Target, a four-helix bundle protein from Chitinophagaceae: MFLKLNHQKLDVYDASQRLVFECYKLCKSLPPEERFGMISQVRRAALSIHLNISEGASRKSQTERKRYYEIARGSIVELDASLDVANSLNYIRKEDISDLGKAIIRCFQILSGLMR

Starting binder, a nanobody (VHH): QVQLQESGGGLVQAGSSLRLACAATGSTFSDLIFGWYRQAPGKQRGMVAIIDDDGFTLYADSVKGRFTISRDNAKNTVYLQMNSLKPEDTATYYCHARTVGSAGSGSDFSSYWGQGTQVTVSS

In silico complex, binder last:
């Protein structure tokens, strides 16, 4: 496979928009008392992931692109950890968020490829 | 279904300010996440700023401290205040809206784009 970086940048951009959608949908299932806790954290992580992917895609320097992609990938890990907590608290079930899980995996995999 | 109309673009000199407006119709404004995106010729469309339904904002690094996104739910309008404009801010600026997700469909999210407004910053 040669020189598919521009296609991969578009794919991860689209995947991160789906991830934002799925995260906000998840937050509708969280109890209102989490408004300033888990809900805020999930929303912030989702928007940060999309922002940093968009920033990285617009940069000419490979070093700058990797910096933004590293931040985005770290935010995905934080989001996944928040979902573990939500599941442990019985706010969600894994089977009810499979589309979010697919979006997380897709973003993470494409970002890891773009950072090599 | 949401319809978005941008306004406020134009030709200005570097260092000037502009305020873009995005009027939204066709859905409950307060249930939407809005963003401003921009695209220069030959480049990918990039995010400039996002504002969610609670008023939480994020900005691209290239515009932090210069641009401010805000929303007026009473007027169904989202704004982008652009200060200290630079020639590299030259682009078509697009308003974007998306619904907050609902359960049940793998293709169920809705997003909407305006037609864009041109901002040109001369040195």
């Amino acid at each position: 496979m040669f020189l598919k970086l521009n296609h991969q940048k578009l794919d991860v951009y689209d995947a991160s928009q789906r991830l934002v959608f799925e995260c906000y949908k998840l937050c509708k299932s969280l109890p209102p008392e989490e408004r300033f806790g888990m809900i805020s954290q999930v929303r912030r992580a989702a928007l940060s992931i999309h922002l940093n992917i968009s920033e990285g895609a617009s940069r000419k320097s490979q070093t700058e692109r990797k910096r933004y992609y590293e931040i985005a990938r770290g935010s995905i890990v934080e989001l996944d950890a928040s979902l573990d907590v939500a599941n442990s608290l019985n706010y969600i079930r894994k089977e009810d968020i499979s589309d979010l899980g697919k979006a997380i995996i897709r973003c993470f995999q494409i970002l890891s490829g773009l950072m090599r | 279904q949401v319809q978005l109309q941008e306004s406020g673009g134009g030709l200005v000199q570097a260092g000037s300010s502009l305020r873009l407006a995005c009027a939204a119709t066709g859905s409950t404004f307060s249930d939407l996440i809005f963003g401003w995106y921009r695209q220069a010729p030959g480049k990918q469309r990039g995010m400039v700023a996002i504002i969610d339904d609670d008023g939480f904002t994020l900005y691209a690094d290239s515009v932090k401290g210069r641009f401010t996104i805000s929303r007026d739910n009473a007027k169904n309008t989202v704004y982008l205040q652009m200060n200290s404009l630079k020639p590299e801010d030259t682009a078509t600026y697009y308003c974007h809206a998306r619904t907050v997700g609902s359960a049940g469909s793998g293709s169920d999210f809705s997003s909407y784009w305006g037609q864009g407004t041109q901002v040109t910053v001369s040195s």

The site lies on the target's helices. Binder residues I50, F56 and L58 of CDR2 cover the area around target L47, while I33, D52 and V100 gather at target Y24. Binder D54 pairs with target R35 and R43, and F109 of CDR3 lies against target R18 and F21. The framework also takes part, with Y37 at target Y13 and H50, and M47 at target L51 and S54.

Residues are numbered sequentially along each chain, not by an antibody scheme. Every structure and every change in binding described here is computed rather than measured. Each variant is made from, and compared with, the best design so far, called the working design.

## Variant 1: D54G

With D54G in place, predicted binding stays about level. The CDR2 aspartate forms salt bridges with target R35 and R43, whereas glycine makes no lasting contact. The bridges seem to contribute little overall, perhaps because water solvates these charges nearly as well. The change is not kept.

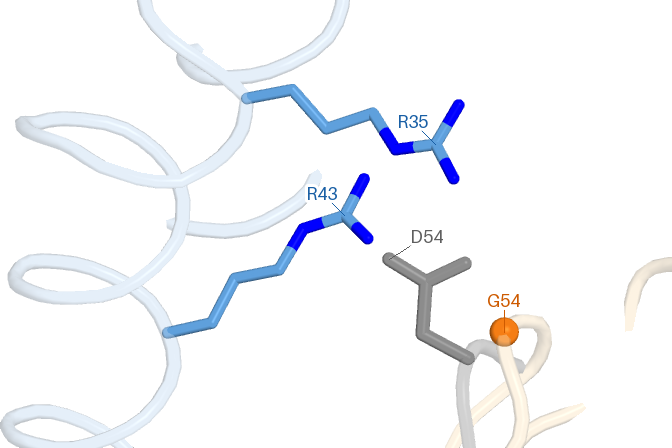
D54G beside target R35 and R43, with the old side chain in gray, the new in orange and target residues in blue. Here and below, any dashes link polar atoms that lie close in one sampled model; the text goes by what most predictions agree on, which may be fewer bonds.

## Variant 2: S102N

S102N on the binder leaves predicted binding essentially flat. This CDR3 serine has no steady partner, and the longer asparagine only grazes target K25 and K28. Such light contact with flexible lysines apparently adds little, and serine stays.

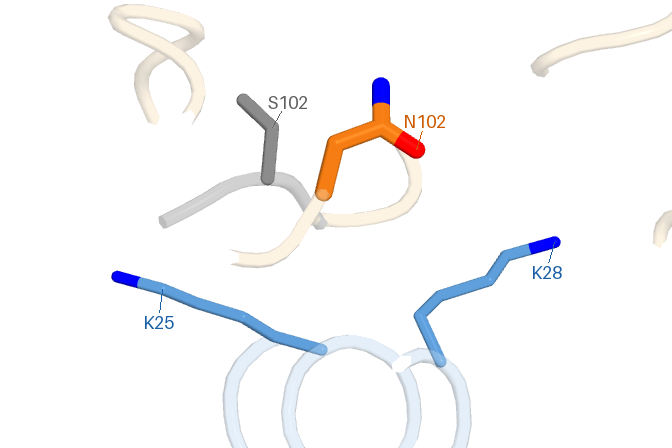
S102N with target K25 and K28.

## Variant 3: D54Y

The D54Y variant and the working design are predicted to bind about equally. Tyrosine gives up the salt bridges and rests against the same target arginines, R35 and R43. Aromatic rings pair well with arginine, but the exchange brings no evident advantage and is not adopted.

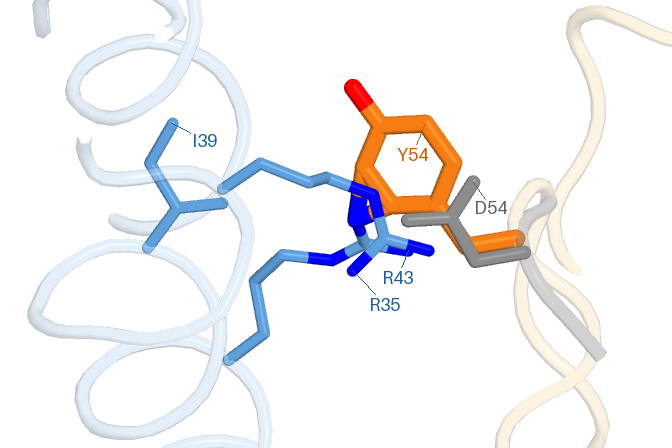
D54Y with target R35, I39 and R43.

## Variant 4: G106S

Incorporating G106S raises predicted affinity. Neither residue holds a contact with the target, so the interface does not explain the gain. Serine allows fewer backbone conformations than glycine and may steady CDR3. This variant becomes the working design.

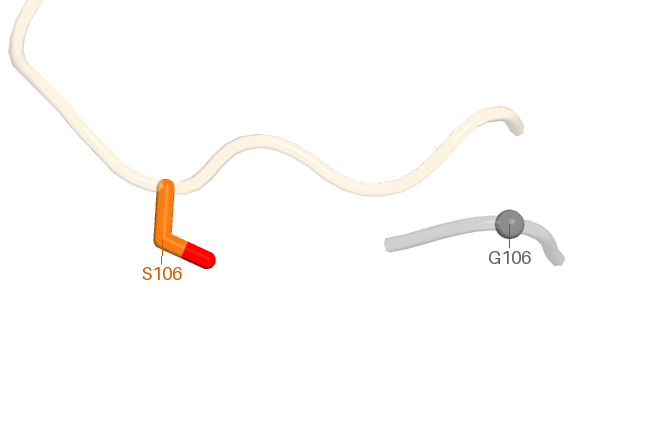
G106S, with the old binder laid onto the new pose and no target residue near enough to draw.

## Variant 5: L58H

The next change, L58H, is predicted to hurt binding badly. Leucine in CDR2 sits against target L47 and S48, but with histidine the binder cannot be placed reliably. A flat, polar ring is probably a poor substitute for an aliphatic side chain on this leucine-rich patch. L58 stays.

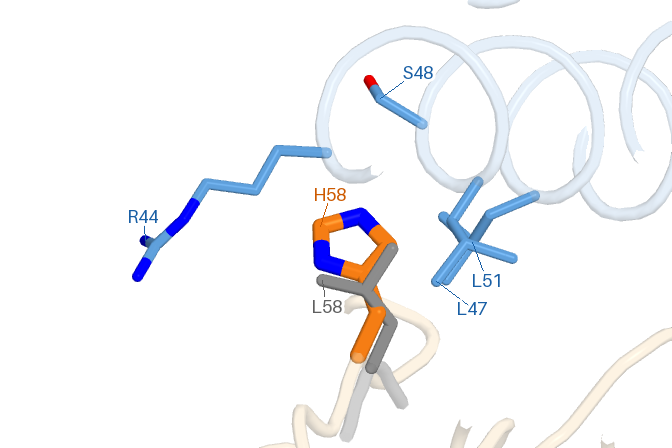
L58H with target R44, L47, S48 and L51.

## Variant 6: D54E

With D54E in place, modelled binding holds roughly steady. Glutamate preserves the salt bridges to target R35 and R43 and also leans on R43. Like glycine and tyrosine, it suggests a position indifferent to size and charge. Aspartate is retained.

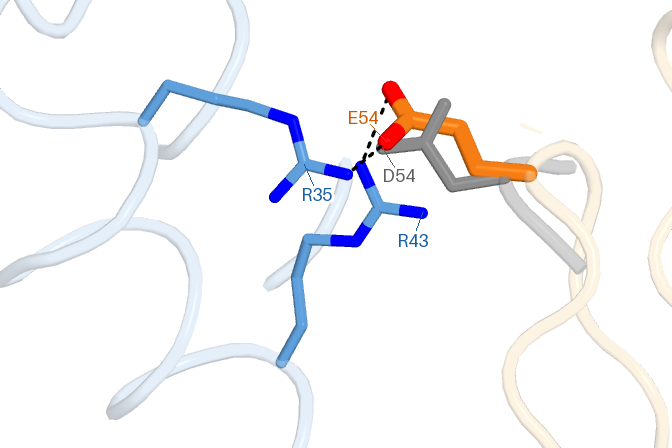
D54E with target R35 and R43.

## Variant 7: T99A

T99A on the binder brings predicted binding down. Threonine and alanine both just brush target F21, so contacts do not account for the loss. Threonine may instead help shape CDR3, and it stays.

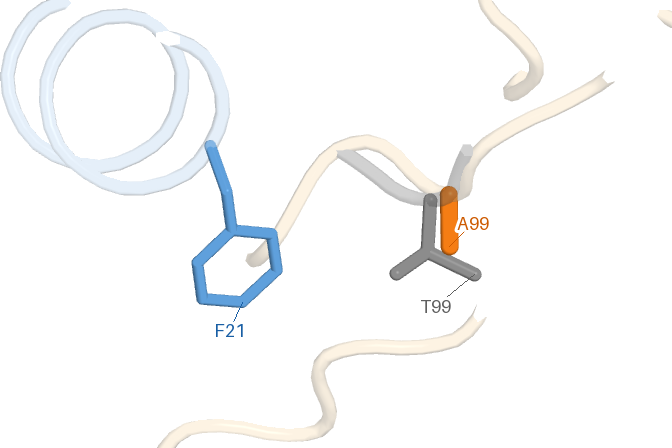
T99A beside target F21.

## Variant 8: D53N, L58I and F109I

The variant with D53N, L58I and F109I is predicted to bind more weakly than the working design. Neutral N53 loses the aspartate's salt bridge to target R43. I58 adds target L51 to its neighbours L47 and S48, while I109 keeps R18 and F21 but loses Q17. Elsewhere, binder Y37 no longer rests on target Y13, and D54 loses its bridge to R35, although an unfavorable approach of binder D61 to target E55 also disappears. No single change can be blamed, and none is kept.

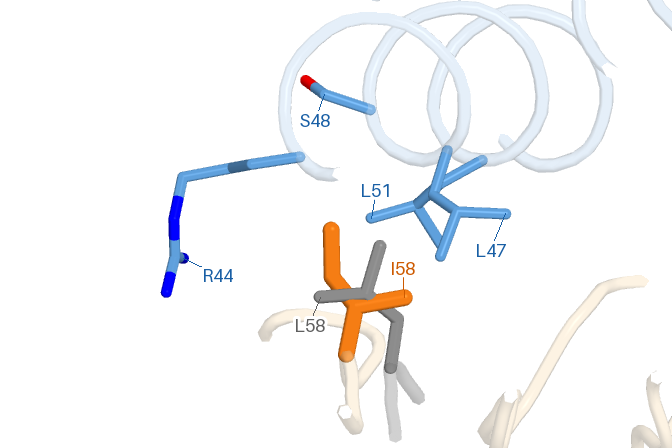
L58I with target R44, L47, S48 and L51.

## Variant 9: L58M and R98F

Incorporating L58M and R98F boosts predicted affinity. Methionine, still hydrophobic, keeps target L47 and trades S48 for R44 and L51. In CDR3, the arginine lies against target V20, whereas phenylalanine meets the rings of F21 and Y24. Binder Y37 gains a hydrogen bond to target Q17, and binder M47 now meets target H50. Better nonpolar packing is a plausible cause, though the two changes cannot be separated. Both enter the working design.

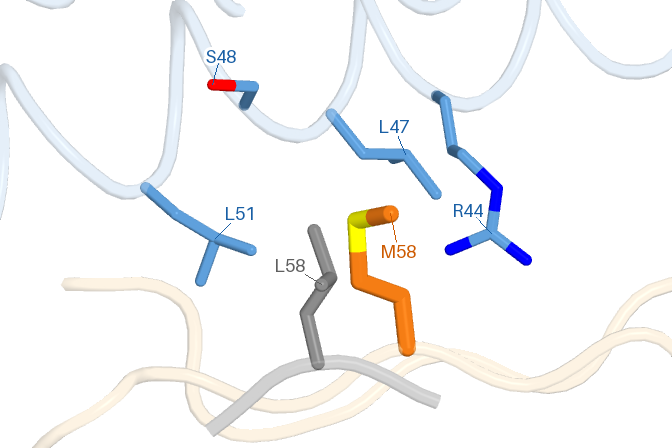
L58M with target R44, L47, S48 and L51.

## Variant 10: M58L, F98Q and F109L

Next come M58L, F98Q and F109L, which together improve predicted binding. The restored L58 covers target L47, S48 and L51. Q98 gives up the aromatic packing and only skims target Q17, V20, F21 and H50. L109 spans target Q17, R18 and F21, where F109 in the working design reaches only F21. Binder Y37 moves its hydrogen bond from target Q17 to Y13, and M47 settles against target S54.

The smaller CDR3 side chains may let the surfaces seat better, and an aromatic ring at 98 is evidently not required. All three changes are carried forward.

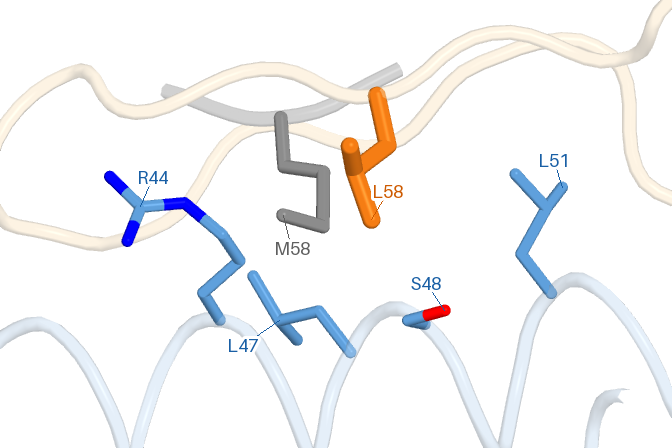
M58L with target R44, L47, S48 and L51.

## Variant 11: D54P

With D54P in place, predicted binding falls. Proline still touches target R43 but forms no salt bridges, and neighbouring binder D53 loses its bridge to target K28. Since glycine and tyrosine are tolerated without the charge, the likelier cause is proline's constraint on the CDR2 backbone. D54 stays.

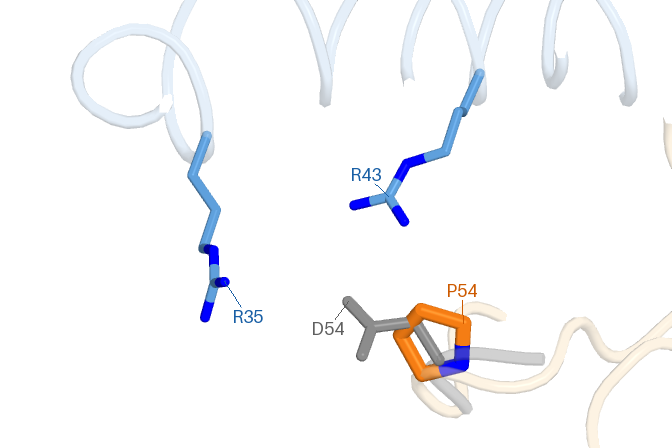
D54P with target R35 and R43.

## Variant 12: F56M, Q98L and G104L

F56M, Q98L and G104L on the binder send predicted binding sharply down. The nanobody takes a different pose. M56 leaves the phenylalanine's place on target R44 and L47 and grazes K102 and R106. L98 lands on target F108 and Q109, and L104 skims V77 and D80. Losing the ring at 56 may unseat CDR2, but either new leucine could contribute. The set is discarded.

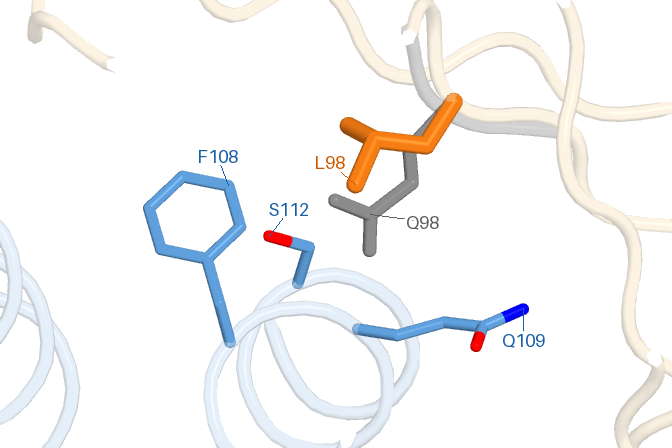
Q98L with target F108, Q109 and S112, the old binder laid onto the new pose.

## Variant 13: T99I

The T99I variant is predicted to bind less tightly than the working design. Isoleucine brushes target F21 just as threonine does, but binder D108 loses its salt bridge to target R18. Both a smaller and a larger nonpolar residue fall short here, which suggests that the threonine hydroxyl helps organize the loop. T99 stays.

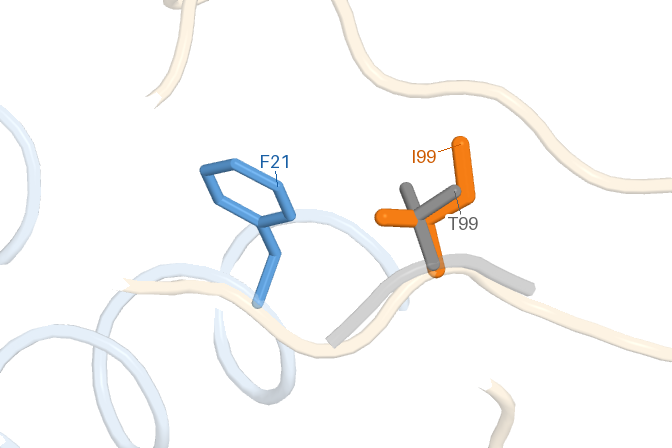
T99I beside target F21.

## Variant 14: F56D and L109F

Incorporating F56D and L109F greatly reduces predicted affinity. No dependable pose emerges to compare with F56 on target R44 and L47, or L109 on Q17, R18 and F21. Earlier working designs accommodate F109, so suspicion falls on the aspartate, which puts a charge beside hydrophobic L47. It is not tested alone, and both changes are dropped.

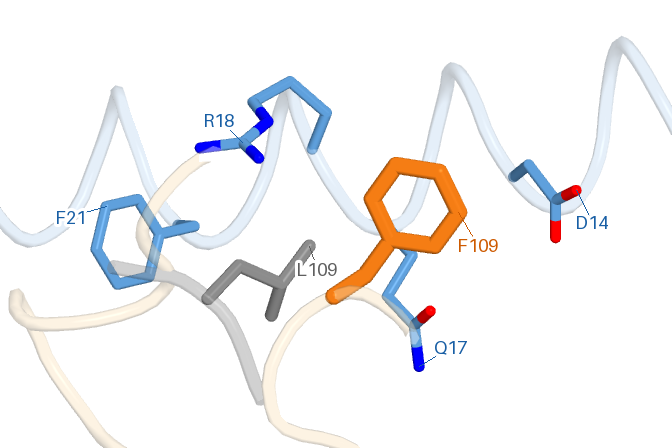
L109F with target D14, Q17, R18 and F21, the variant laid onto the earlier design's pose.

## Variant 15: D52G, S102T and S107F

Consider D52G, S102T and S107F, which together are predicted to harm binding severely. The position of the binder becomes uncertain. Glycine removes a side chain that hydrogen-bonds to target Y24 and lies against Y24 and L47. The two serines have only slight contacts, S102 with target K25 and K28 and S107 with F21. The lost hydrogen bond or the added CDR3 bulk could be responsible. None of the changes is kept.

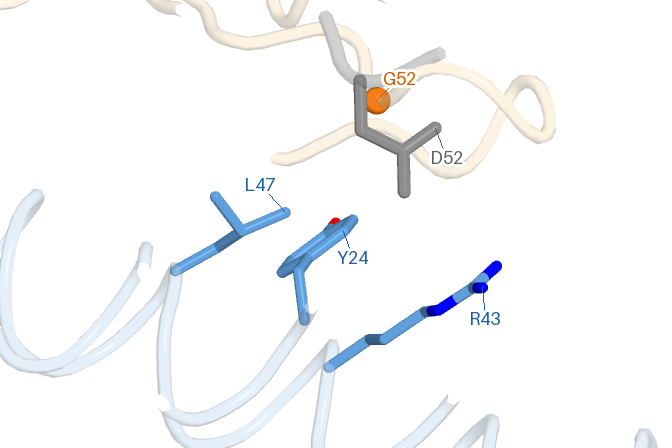
D52G with target Y24, R43 and L47.

## Variant 16: L58H and A103S

With L58H and A103S in place, predicted binding drops steeply. H58 still meets target L47 and L51 but loses S48, and binder D61 loses its hydrogen bond to target Y68. S103 rests on target K28, where alanine only skims K25, K28 and S29. Histidine is the likely cause, given its effect alone in variant 5. The working design is unchanged.

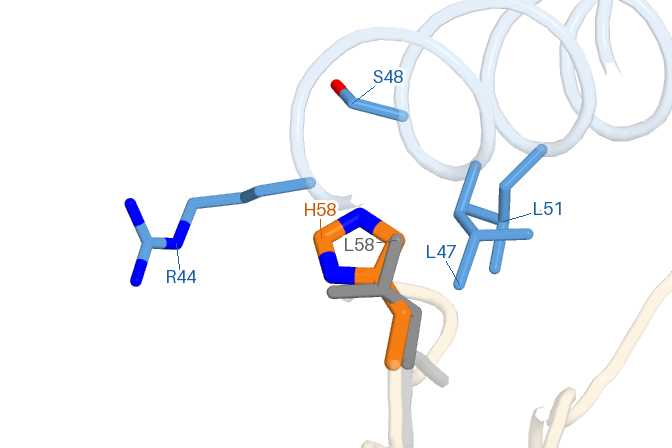
L58H with target R44, L47, S48 and L51.

## Variant 17: S107L

S107L on the binder takes predicted binding far down. Serine makes only glancing contact with target F21, yet with leucine no trustworthy pose is found. So slight a contact does not explain the loss, and CDR3 may need a small or polar residue here to hold its shape. S107F could have acted similarly in variant 15. Serine stays.

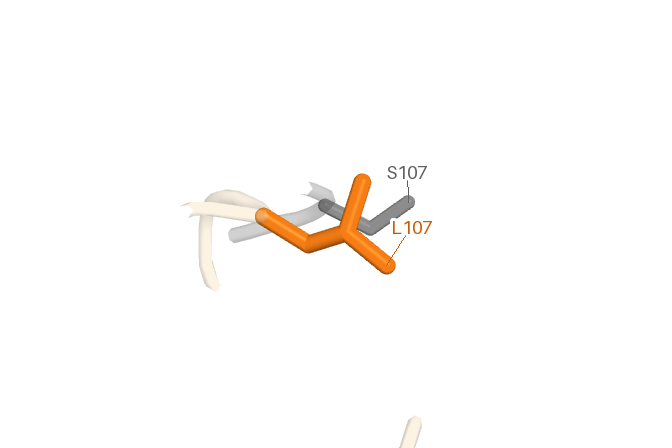
S107L, with no target residue near enough to draw.

## Variant 18: F56M, A103S and G104L

The variant with F56M, A103S and G104L is predicted to bind much more weakly than the working design. The pose shifts, leaving M56 and S103 without steady partners and bringing L104 onto target L10. Binder D53, D54 and D108 lose their salt bridges to target K28, R35 and R18, respectively. F56M and G104L also occur in variant 12, which casts suspicion on the pair without separating them. Nothing is carried forward.

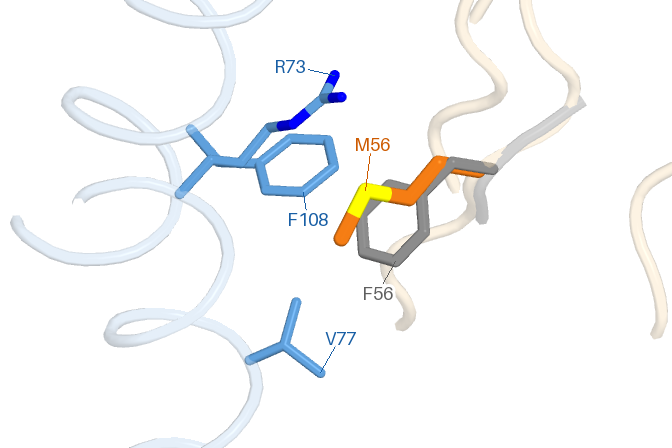
F56M with target R73, V77 and F108, the old binder laid onto the new pose.

## Variant 19: L58K and V100T

Incorporating L58K and V100T cuts predicted affinity heavily. K58 keeps target L47, S48 and L51, T100 keeps target Y24, and binder D53 even gains contact with Y24. The neighbours hardly change, so the cost probably lies in burying a charge and a hydroxyl against largely nonpolar surfaces, in unknown shares. Neither change is kept.

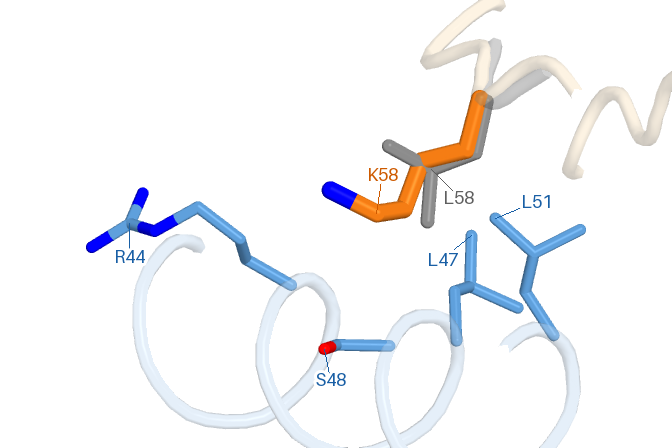
L58K with target R44, L47, S48 and L51.

## The final design and its site

The best design overall is variant 10: QVQLQESGGGLVQAGSSLRLACAATGSTFSDLIFGWYRQAPGKQRGMVAIIDDDGFTLYADSVKGRFTISRDNAKNTVYLQMNSLKPEDTATYYCHAQTVGSAGSSSDLSSYWGQGTQVTVSS

It differs from the start by R98Q, G106S and F109L, all in CDR3. It is predicted to bind far better than the starting nanobody, and its interface is modelled with confidence.

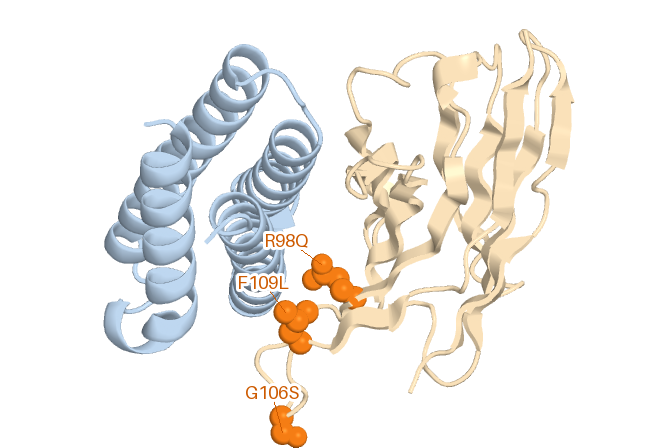
The final complex, with the target in pale blue, the binder in pale orange and side chains that differ from the start as orange spheres.

The predictions favor hydrophobic cover over target L47 and L51, supplied by binder M47, I50, F56 and L58. Leucine or methionine at 58 appears in the improved designs, while every variant with histidine or lysine there fares much worse. Keeping F56, and D52 and V100 at target Y24, also looks prudent, although these are only ever changed alongside other residues. Framework Y37 completes the surface at target Y13.

In CDR3, the predictions favor glutamine at 98 together with leucine at 109, the latter against target Q17, R18 and F21. They also favor threonine at 99 and serine at 106 and 107, despite little direct contact. Binder D53, D54 and D108 complement the target's basic residues, but the charge at 54 appears dispensable. The changes to avoid, by these predictions, are polar or charged groups on the leucine patch, proline at 54, nonpolar replacements at 99 and bulk at 107.